# Nanobody mutations against an acidic site on an Abyssibacter YbjN protein

This site on the YbjN domain-containing protein from Abyssibacter posed an electrostatic problem. Aspartates and glutamates crowded its loops and strands, around a few aromatic and aliphatic side chains. Carboxylates are costly to strip of water, so a binder covering them has to offer well-placed charges or hydrogen bonds in return.

Target sequence: MGLHVTGLRLLAGLLLITAPLTAVASKQCTDTFYFTHQADLSAALEQRGIPHELDEDGDYELSIDGHVTYLIISKRALTLYGAWTGSDVGLEEMNQWNLEYRFSRAYIDEDGDPVLESDLDFEGGVCFSTITTFIETYEGSLEDFVDLISN

Starting nanobody: QVQLQESGGGLVQPGGSLTLSCAASGYTFIKYRNGWFRQAPGKENEGVAAISSGGKSTTYADSVKGRFTISRDNAKDTVYLRMNSLKPEDTAIYYCASQRPIPRDGVRYDYWGQGTQVTVSS

A model of the two together, with the target as the first chain:
């Protein structure tokens, strides 16, 4: 519900009890998503041109620039997650990432592999554009992260 | 549908050995961290052993260190608990469980087996 973006609208009328100047429809989120409906995620992935398969857990296995990535649905969040075997990077590189980049986090997992992940909290509902922006942001982070772990 | 099926429990004398197996199906097993838990009569459920998704990291409860070994075979979607030098205190129902690498809110382990009884008695 919280429809909040105020458009700029021209109104004529002196002493009108209210006279907001509004432009037409700056966009407002017309639908909110809580991700009990996988079709909306499939649509966002298709809009980004991302190959994907839905697994038996109800999670998506994605291919982003040839890298396997998981899109995980939980009770209140979407998570994008990738892990890379065979890399020589360690905690110093992960800390450097976390100091220099926003919108993701990096760490070394229990198997010694670098991981890149990001969350979107949808507890209050999000727009479709929120979903596509979340995915697009991770795509950019993944590109930079792969450069980091490949050198 | 997800299933975790434990096997290998039974009756054994003190000092004996058993190996428990847990066969997983219906989900992508290799993504998951796995653990063994046990519940003795009148006691709370306790963690016994855990193994990372790639199998490179293991942890154990102090009460079983040096006696129990957890392992996994990702080609067979199976996790094992080798139990040596069994004591009467090890008598319990043993459960396997799987934890997604990205935990869901408020849930530590996503999937649980039905359990297998281990009884250590003369």
């Amino acid at each position: 519900m919280g429809l909040h973006v105020t458009g700029l609208r021209l109104l004529a009328g002196l002493l009108l009890i209210t006279a907001p100047l509004t432009a037409v429809a700056s966009k407002q989120c017309t639908d909110t998503f809580y991700f009990t409906h996988q079709a909306d995620l499939s649509a966002a992935l298709e809009q980004r041109g991302i190959p994907h398969e839905l697994d038996e857990d109800g999670d998506y296995e994605l291919s982003i620039d040839g890298h396997v990535t998981y899109l995980i649905i939980s009770k209140r969040a979407l998570t994008l997650y990738g892990a890379w075997t065979g890399s020589d990077v360690g905690l110093e590189e992960m800390n450097q990432w976390n100091l220099e980049y926003r919108f993701s986090r990096a760490y070394i997992d229990e198997d010694g592999d670098p991981v890149l992940e990001s969350d979107l909290d949808f507890e209050g509902g999000v727009c479709f554009s929120t979903i596509t922006t979340f995915i697009e942001t991770y795509e950019g982070s993944l590109e930079d992260f792969v450069d980091l772990i490949s050198n | 549908q997800v299933q975790l099926q434990e096997s290998g429990g039974g009756l054994v004398q003190p000092g004996g050995s058993l190996t428990l197996s847990c066969a997983a199906s219906g989900y992508t097993f290799i993504k998951y961290r796995n653990g063994w838990f046990r519940q003795a009569p009148g006691k709370e459920n306790e963690g016994v052993a855990a193994i990372s998704s790639g199998g490179k990291s293991t942890t154990y409860a102090d009460s079983v260190k040096g006696r129990f070994t957890i392992s996994r075979d990702n080609a067979k979607d199976t996790v094992y608990l080798r139990m040596n030098s069994l004591k009467p205190e090890d008598t319990a129902i043993y459960y396997c469980a799987s934890q997604r690498p990205i935990p869901r809110d408020g849930v530590r382990y996503d999937y649980w087996g039905q359990g297998t009884q281990v009884t250590v008695s003369s």

All structures and outcomes here were computed, and none was checked by experiment. Numbering runs sequentially along each chain, with no antibody scheme, and residues belong to the binder unless marked as the target's.

At the start, Lys31 in CDR1 formed salt bridges with target Asp55, Asp57 and Asp59, and Arg33 paired with target Glu110. CDR2 gathered around target Asp111. In CDR3, Arg100 paired with target Asp59, and Ile102 lay against target Thr79 and Tyr81. Each variant was built on the incumbent, the best design up to that point.

## Ser52Thr

Ser52Thr presumably made the binder far inferior to the incumbent at binding the target. Ser52 in CDR2 had rested against target Glu110 and hydrogen-bonded to target Asp111, but the variant yielded no reliable model of the complex. Threonine retains the hydroxyl, so its extra methyl group may have crowded the site or turned that hydroxyl away.

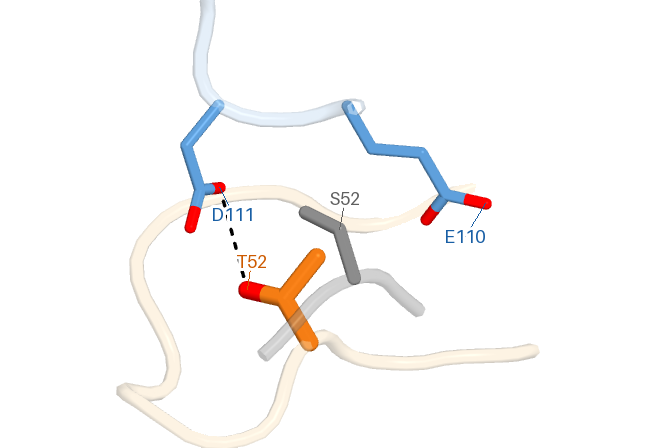
Ser52Thr beside target Glu110 and Asp111, with the old side chain in gray, the new one in orange and target residues in blue. The close-ups each come from a single predicted structure, whose polar contacts are dashed; only those that persist from model to model count as bonds in the text.

## Gly54Tyr and Tyr111Ile

The predicted interaction suffered with Gly54Tyr and Tyr111Ile. Tyr54 kept the glycine's backbone hydrogen bond to target Asp111 and also packed against that residue, while Ser53 lost its bond to it. In CDR3, Ile111 gave up the tyrosine's marginal contact with target Asp57. The cost could not be assigned to either mutation alone.

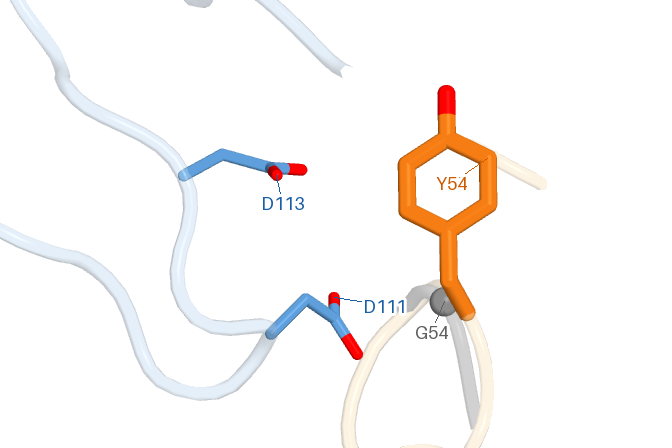
Gly54Tyr with target Asp111 and Asp113.

## Thr28His, Lys31Trp, Lys56Tyr and Asp105Thr

Given Thr28His, Lys31Trp, Lys56Tyr and Asp105Thr, the binder was predicted to bind far worse. No credible pose emerged. Thr28 and Asp105 had only grazed the target, whereas Lys31 had sat in its aspartate cluster and Lys56 had hydrogen-bonded to target Asp111. Replacing both lysines with neutral aromatics plausibly left carboxylates without partners, though no mutation was isolated.

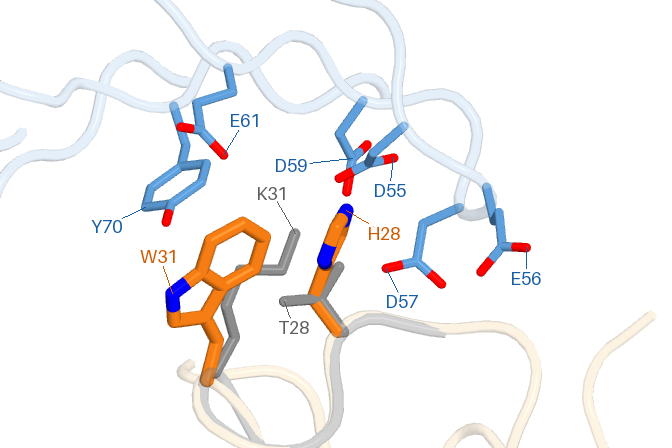
Lys31Trp and Thr28His, overlaid on the earlier design's pose, near target Asp55, Glu56, Asp57, Asp59 and Tyr70.

## Ser52His and Gly54Lys

With Ser52His and Gly54Lys in place, the modelled binder appeared to underperform the incumbent by a wide margin. It could not be placed on the target with confidence. Both original residues had hydrogen-bonded to target Asp111. An imidazole may have been too bulky where even threonine was poorly tolerated, but this pair revealed little about the lysine.

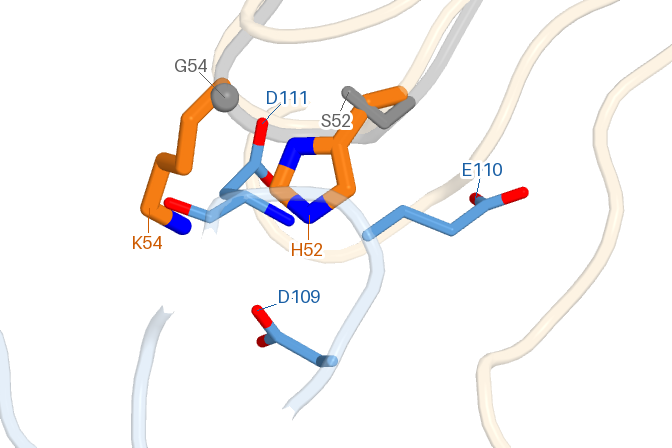
Ser52His and Gly54Lys, overlaid on the earlier design's pose, with target Asp109, Glu110 and Asp111.

## Gly54Ser

Carrying Gly54Ser, the binder was expected to attach about as firmly as the incumbent. Ser54 hydrogen-bonded to target Asp111 in place of the glycine backbone, while Ser53 and the backbones of Gly55 and Lys56 lost their bonds to it. The loop seemed to have found an equivalent arrangement, and the starting design remained the incumbent.

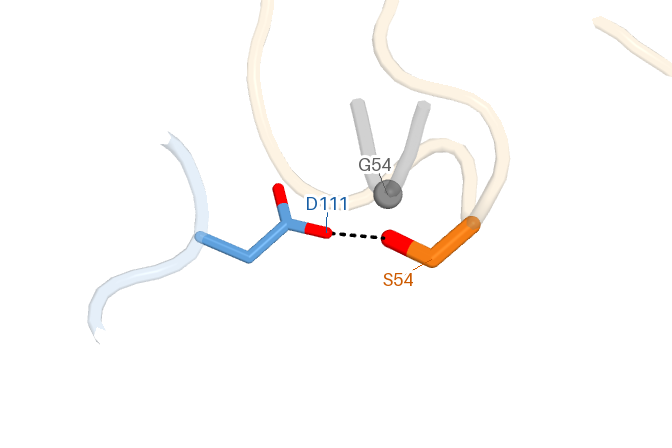
Gly54Ser next to target Asp111.

## Gly54Lys

Gly54Lys alone made the binder superior to the incumbent in predicted binding. Lys54 preserved the backbone bond to target Asp111, packed against target Thr85 and Asp111, and formed a salt bridge with target Asp113. Lys56 lost its bond to the backbone of target Asp111.

A long, cationic side chain apparently reached a carboxylate that glycine, serine and tyrosine could not pair with. The result also implicated His52 in the earlier double mutant. Gly54Lys was carried forward.

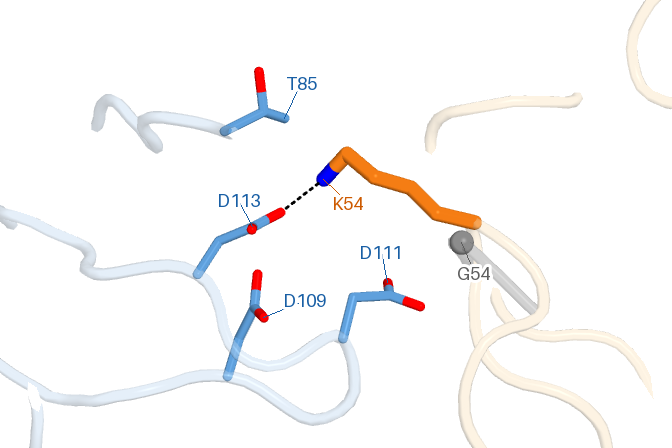
Gly54Lys among target Thr85, Asp109, Asp111 and Asp113.

## Ser52Ala

The modelled interaction suffered with Ser52Ala. Alanine still rested against target Glu110 but had no hydroxyl to offer target Asp111. The penalty was milder than for threonine, suggesting that the hydrogen bond helped and that a small side chain mattered even more.

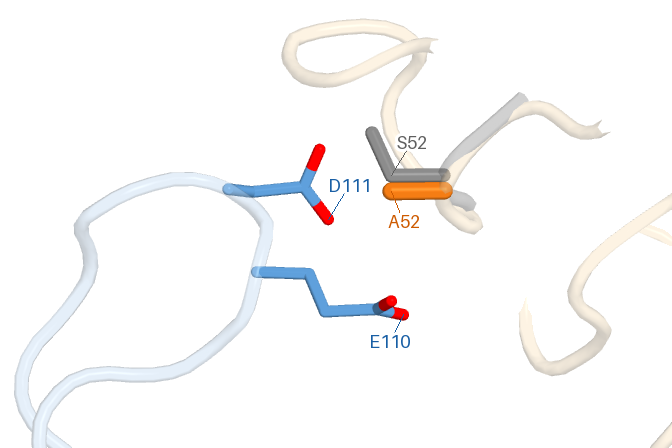
Ser52Ala beside target Glu110 and Asp111.

## Tyr27Phe, Ser52Ile, Ser53Thr and Arg104Tyr

Given Tyr27Phe, Ser52Ile, Ser53Thr and Arg104Tyr, the binder was expected to bind much worse. Its position on the target was left unresolved. In the incumbent, Tyr27 had made only glancing contact, both serines had bonded to target Asp111, and Arg104 had paired with target Glu117. Branched Ile52 was a likely culprit given the threonine result, although removing the arginine could also have contributed.

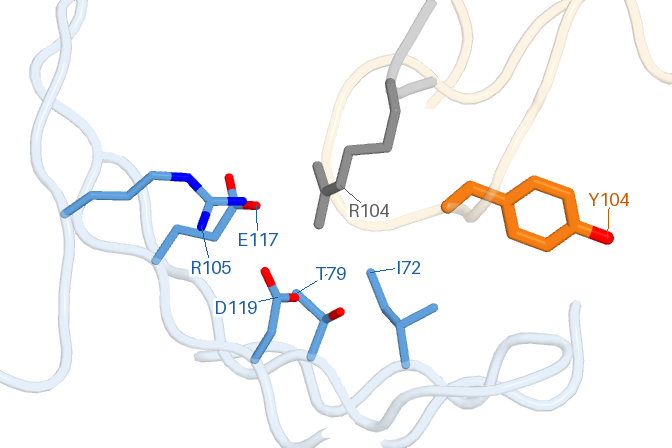
Arg104Tyr, overlaid on the earlier design's pose, near target Ile72, Thr79, Arg105, Glu117 and Asp119.

## Gly26Arg, Arg33Val, Ile102Arg and Tyr111Ala

With Gly26Arg, Arg33Val, Ile102Arg and Tyr111Ala, the binder appeared in prediction to fall far short of the incumbent. No dependable complex was obtained. Gly26 and Tyr111 had been peripheral, but valine could not replace the salt bridge from Arg33 to target Glu110. Arg102 put a charge where isoleucine had lain against target Ile72, Tyr81 and Glu117. Either change might have hurt, despite the higher net positive charge.

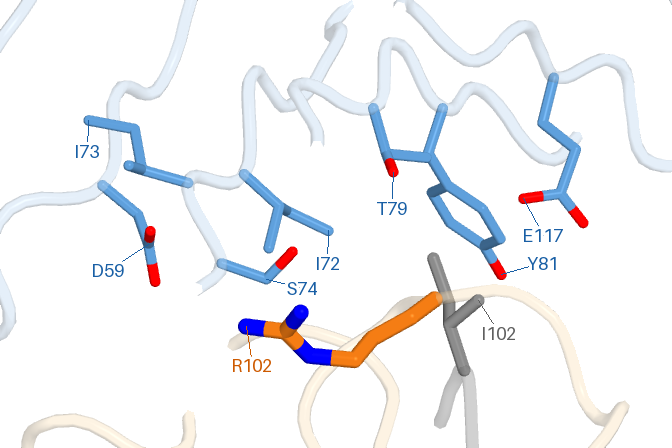
Ile102Arg with surrounding target residues, including Ile72, Thr79, Tyr81 and Glu117.

## Arg33Tyr and Ser53Pro

Carrying Arg33Tyr and Ser53Pro, the binder was predicted to attach far less firmly. Tyr33 leaned on target Glu110 without the salt bridge, and Pro53 only brushed target Asp111, to which serine had bonded. Lys56 regained its bond to the backbone of target Asp111, and Ile102 met target Thr79. These gains apparently did not make up for the lost polar contacts.

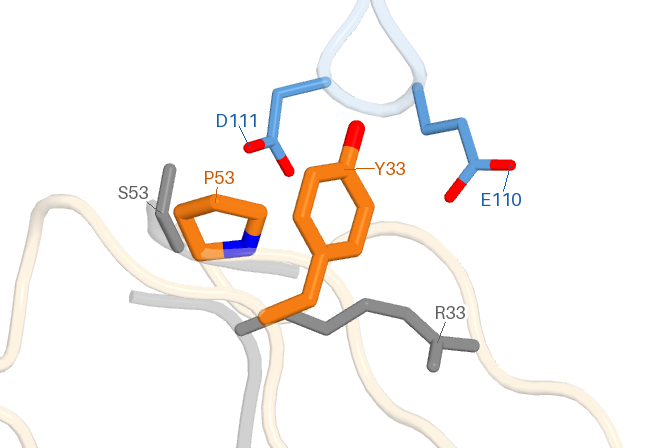
Arg33Tyr and Ser53Pro with target Glu110 and Asp111.

## Thr28Tyr

Thr28Tyr presumably left the binder far inferior to the incumbent in affinity. In the incumbent, Thr28 of CDR1 had bonded to target Asp57 through both backbone and side chain, and tyrosine kept only the backbone bond. New contacts appeared elsewhere, including a salt bridge from Arg104 to target Asp59. The ring may have fitted poorly by this acidic loop, but the contacts did not explain so large a drop.

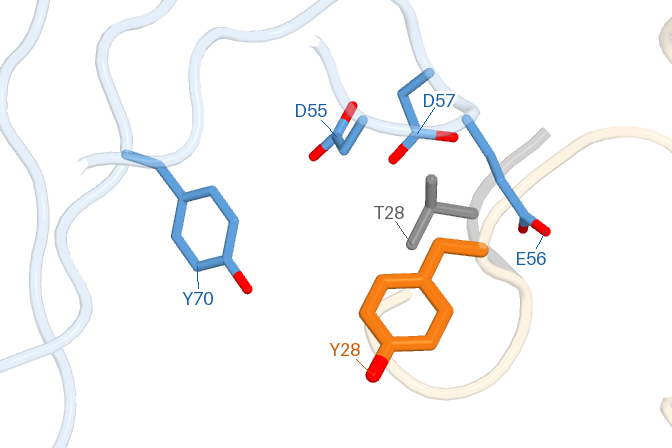
Thr28Tyr near target Asp55, Glu56, Asp57 and Tyr70.

## Thr28Val, Ser52Gly, Ser57Asp and Ile102Tyr

The predicted interaction suffered badly with Thr28Val, Ser52Gly, Ser57Asp and Ile102Tyr. The variant had no convincing docked arrangement. It lacked the hydroxyls that had bonded to target Asp57 and Asp111, and it carried a larger residue at the CDR3 packing site. Ser57Asp also introduced a negative charge where serine had touched target Glu110, inviting repulsion. These effects could not be separated.

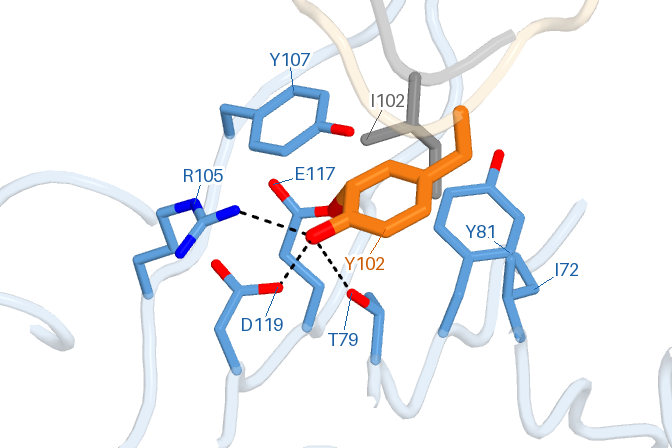
Ile102Tyr with nearby target residues, including Ile72, Thr79, Tyr81 and Glu117.

## Ser53Pro and Lys56Arg

Given Ser53Pro and Lys56Arg, the binder was predicted to bind better. Arg56 kept the lysine's contacts with target Asp111, added a bond to that residue's backbone and formed a salt bridge with target Asp113. Pro53 traded the serine's hydrogen bond for packing against target Glu110, which Ser57 no longer touched.

The broad guanidinium group probably suited these neighbouring acceptors, although proline may also have helped by stiffening the loop. Its tolerance here pointed to Arg33Tyr as the likelier cause of the earlier pair's decline. Both mutations entered the incumbent.

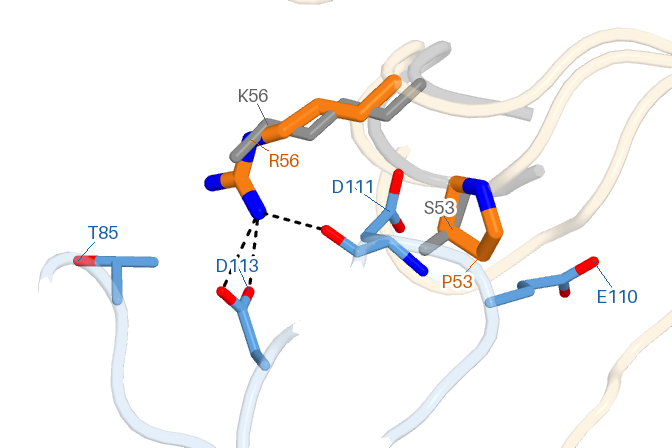
Lys56Arg and Ser53Pro with target Thr85, Glu110, Asp111 and Asp113.

## Arg56Pro

With Arg56Pro in place, the modelled binder appeared to trail the incumbent by far. Proline has neither a charge nor a backbone NH, and it merely packed against target Asp111, losing the arginine's hydrogen bonds and its salt bridge to target Asp113. Lys54 also lost its backbone bond to target Asp111. New bonds from Ser57 to the same target loop seemed a poor substitute.

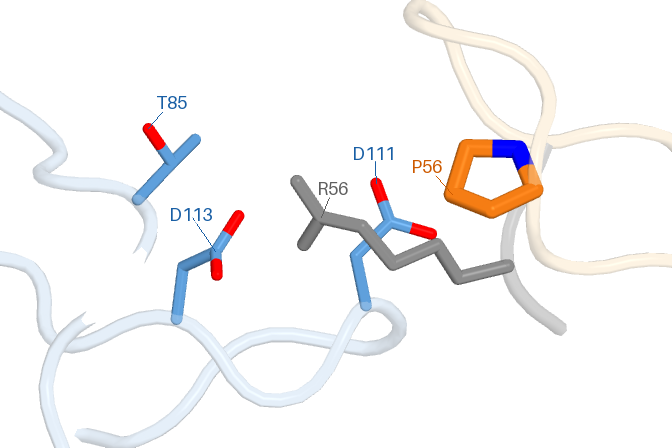
Arg56Pro near target Thr85, Asp111 and Asp113.

## Arg33Met and Ser52Trp

Carrying Arg33Met and Ser52Trp, the binder was expected to attach much less firmly. No trustworthy pose was found. Methionine removed the charge that had paired with target Glu110, and tryptophan replaced the small hydrogen-bond donor at target Asp111 with a bulky ring. Both resembled earlier unfavorable changes, so either might have been enough.

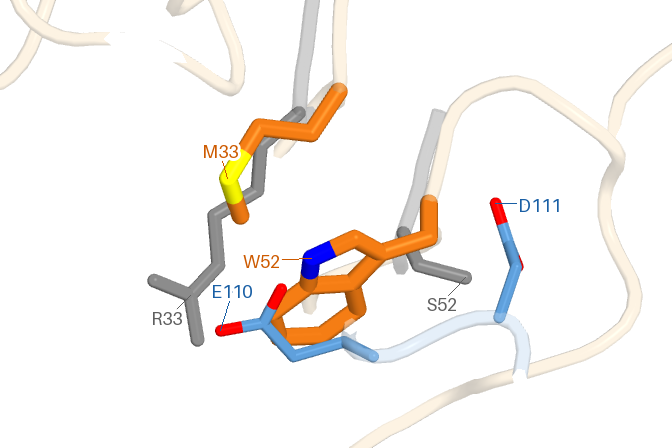
Ser52Trp and Arg33Met beside target Glu110 and Asp111.

## Arg100Lys

Arg100Lys put the binder roughly on par with the incumbent in predicted binding. Lysine maintained the salt bridge to target Asp59, suggesting that either cation could serve there. Thr28 lost its side-chain bond to target Asp57 at no evident cost, so that bond alone was unlikely to explain Thr28Tyr. The incumbent kept Arg100.

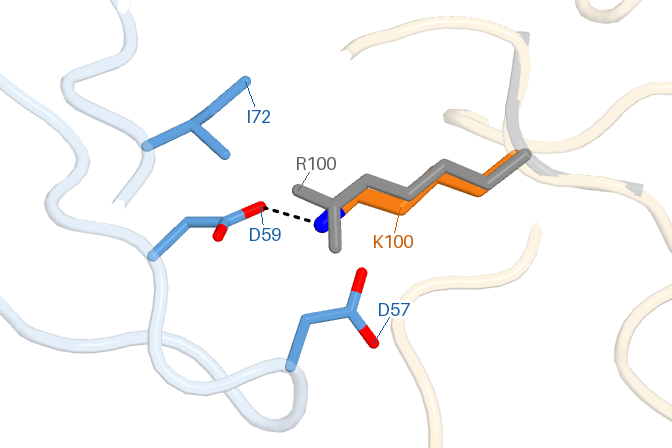
Arg100Lys with target Asp57, Asp59 and Ile72.

## Arg33Lys, Ile102Met, Pro103Gly and Arg108Asp

The predicted interaction benefited from Arg33Lys, Ile102Met, Pro103Gly and Arg108Asp. Lys33 kept the salt bridge to target Glu110 and added packing against it. In this incumbent Ile102 had touched only target Tyr81, whereas Met102 spread across target Tyr70, Ile72 and Tyr81. Gly103 exchanged the proline's contact with target Ile72 for a backbone hydrogen bond to target Glu117. Position 108 had no lasting target contact before or after.

Lys31 stopped packing against target Asp57, and Pro53 against target Glu110. A flexible methionine and a freed backbone NH plausibly improved the fit of CDR3, but no mutation could be credited individually. All were retained.

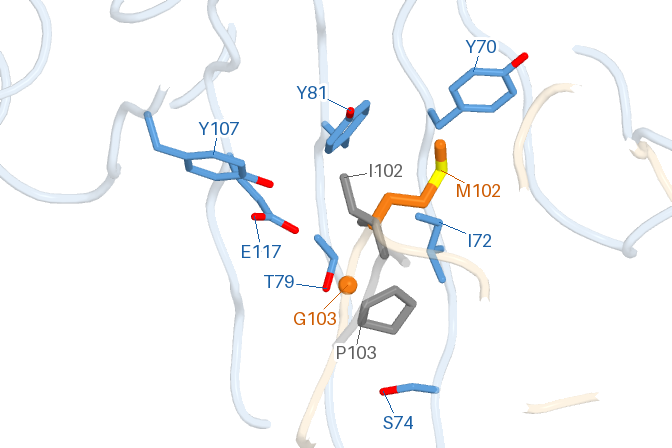
Ile102Met and Pro103Gly with nearby target residues, including Tyr70, Ile72, Tyr81 and Glu117.

## The resulting design

The best design overall carried Arg33Lys, Ser53Pro, Gly54Lys, Lys56Arg, Ile102Met, Pro103Gly and Arg108Asp. It was predicted to bind far better than the starting nanobody, and its interface was modelled with confidence.

Final sequence: QVQLQESGGGLVQPGGSLTLSCAASGYTFIKYKNGWFRQAPGKENEGVAAISPKGRSTTYADSVKGRFTISRDNAKDTVYLRMNSLKPEDTAIYYCASQRPMGRDGVDYDYWGQGTQVTVSS

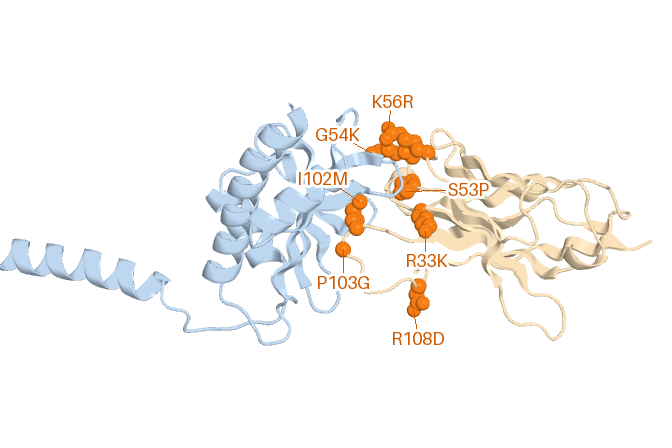
The whole final complex, with the target in pale blue, the binder in pale orange and side chains that differ from the start as orange spheres.

## What this target wants from a binder

The predictions favored cations placed at particular target carboxylates: Lys31 at the Asp55, Asp57 and Asp59 cluster, lysine or arginine at position 33 for Glu110 and at position 100 for Asp59, and Lys54 and Arg56 for Asp113. Around target Asp111, they favored a small hydroxyl at Ser52 and free backbone NH groups at positions 54 to 56. Thr28 and Tyr32 supplied hydrogen bonds to target Asp57. The best CDR3 laid flexible, nonpolar Met102 over target Tyr70, Ile72 and Tyr81, with Gly103 bonding to target Glu117.

The clearest changes to avoid, each tested alone, were threonine or alanine at position 52, tyrosine at 28 and proline at 56. Neutral residues at 31 or 33, bulky ones at 52, aspartate at 57, and arginine or tyrosine at 102 also occurred only in variants predicted to bind far worse, although always alongside other mutations.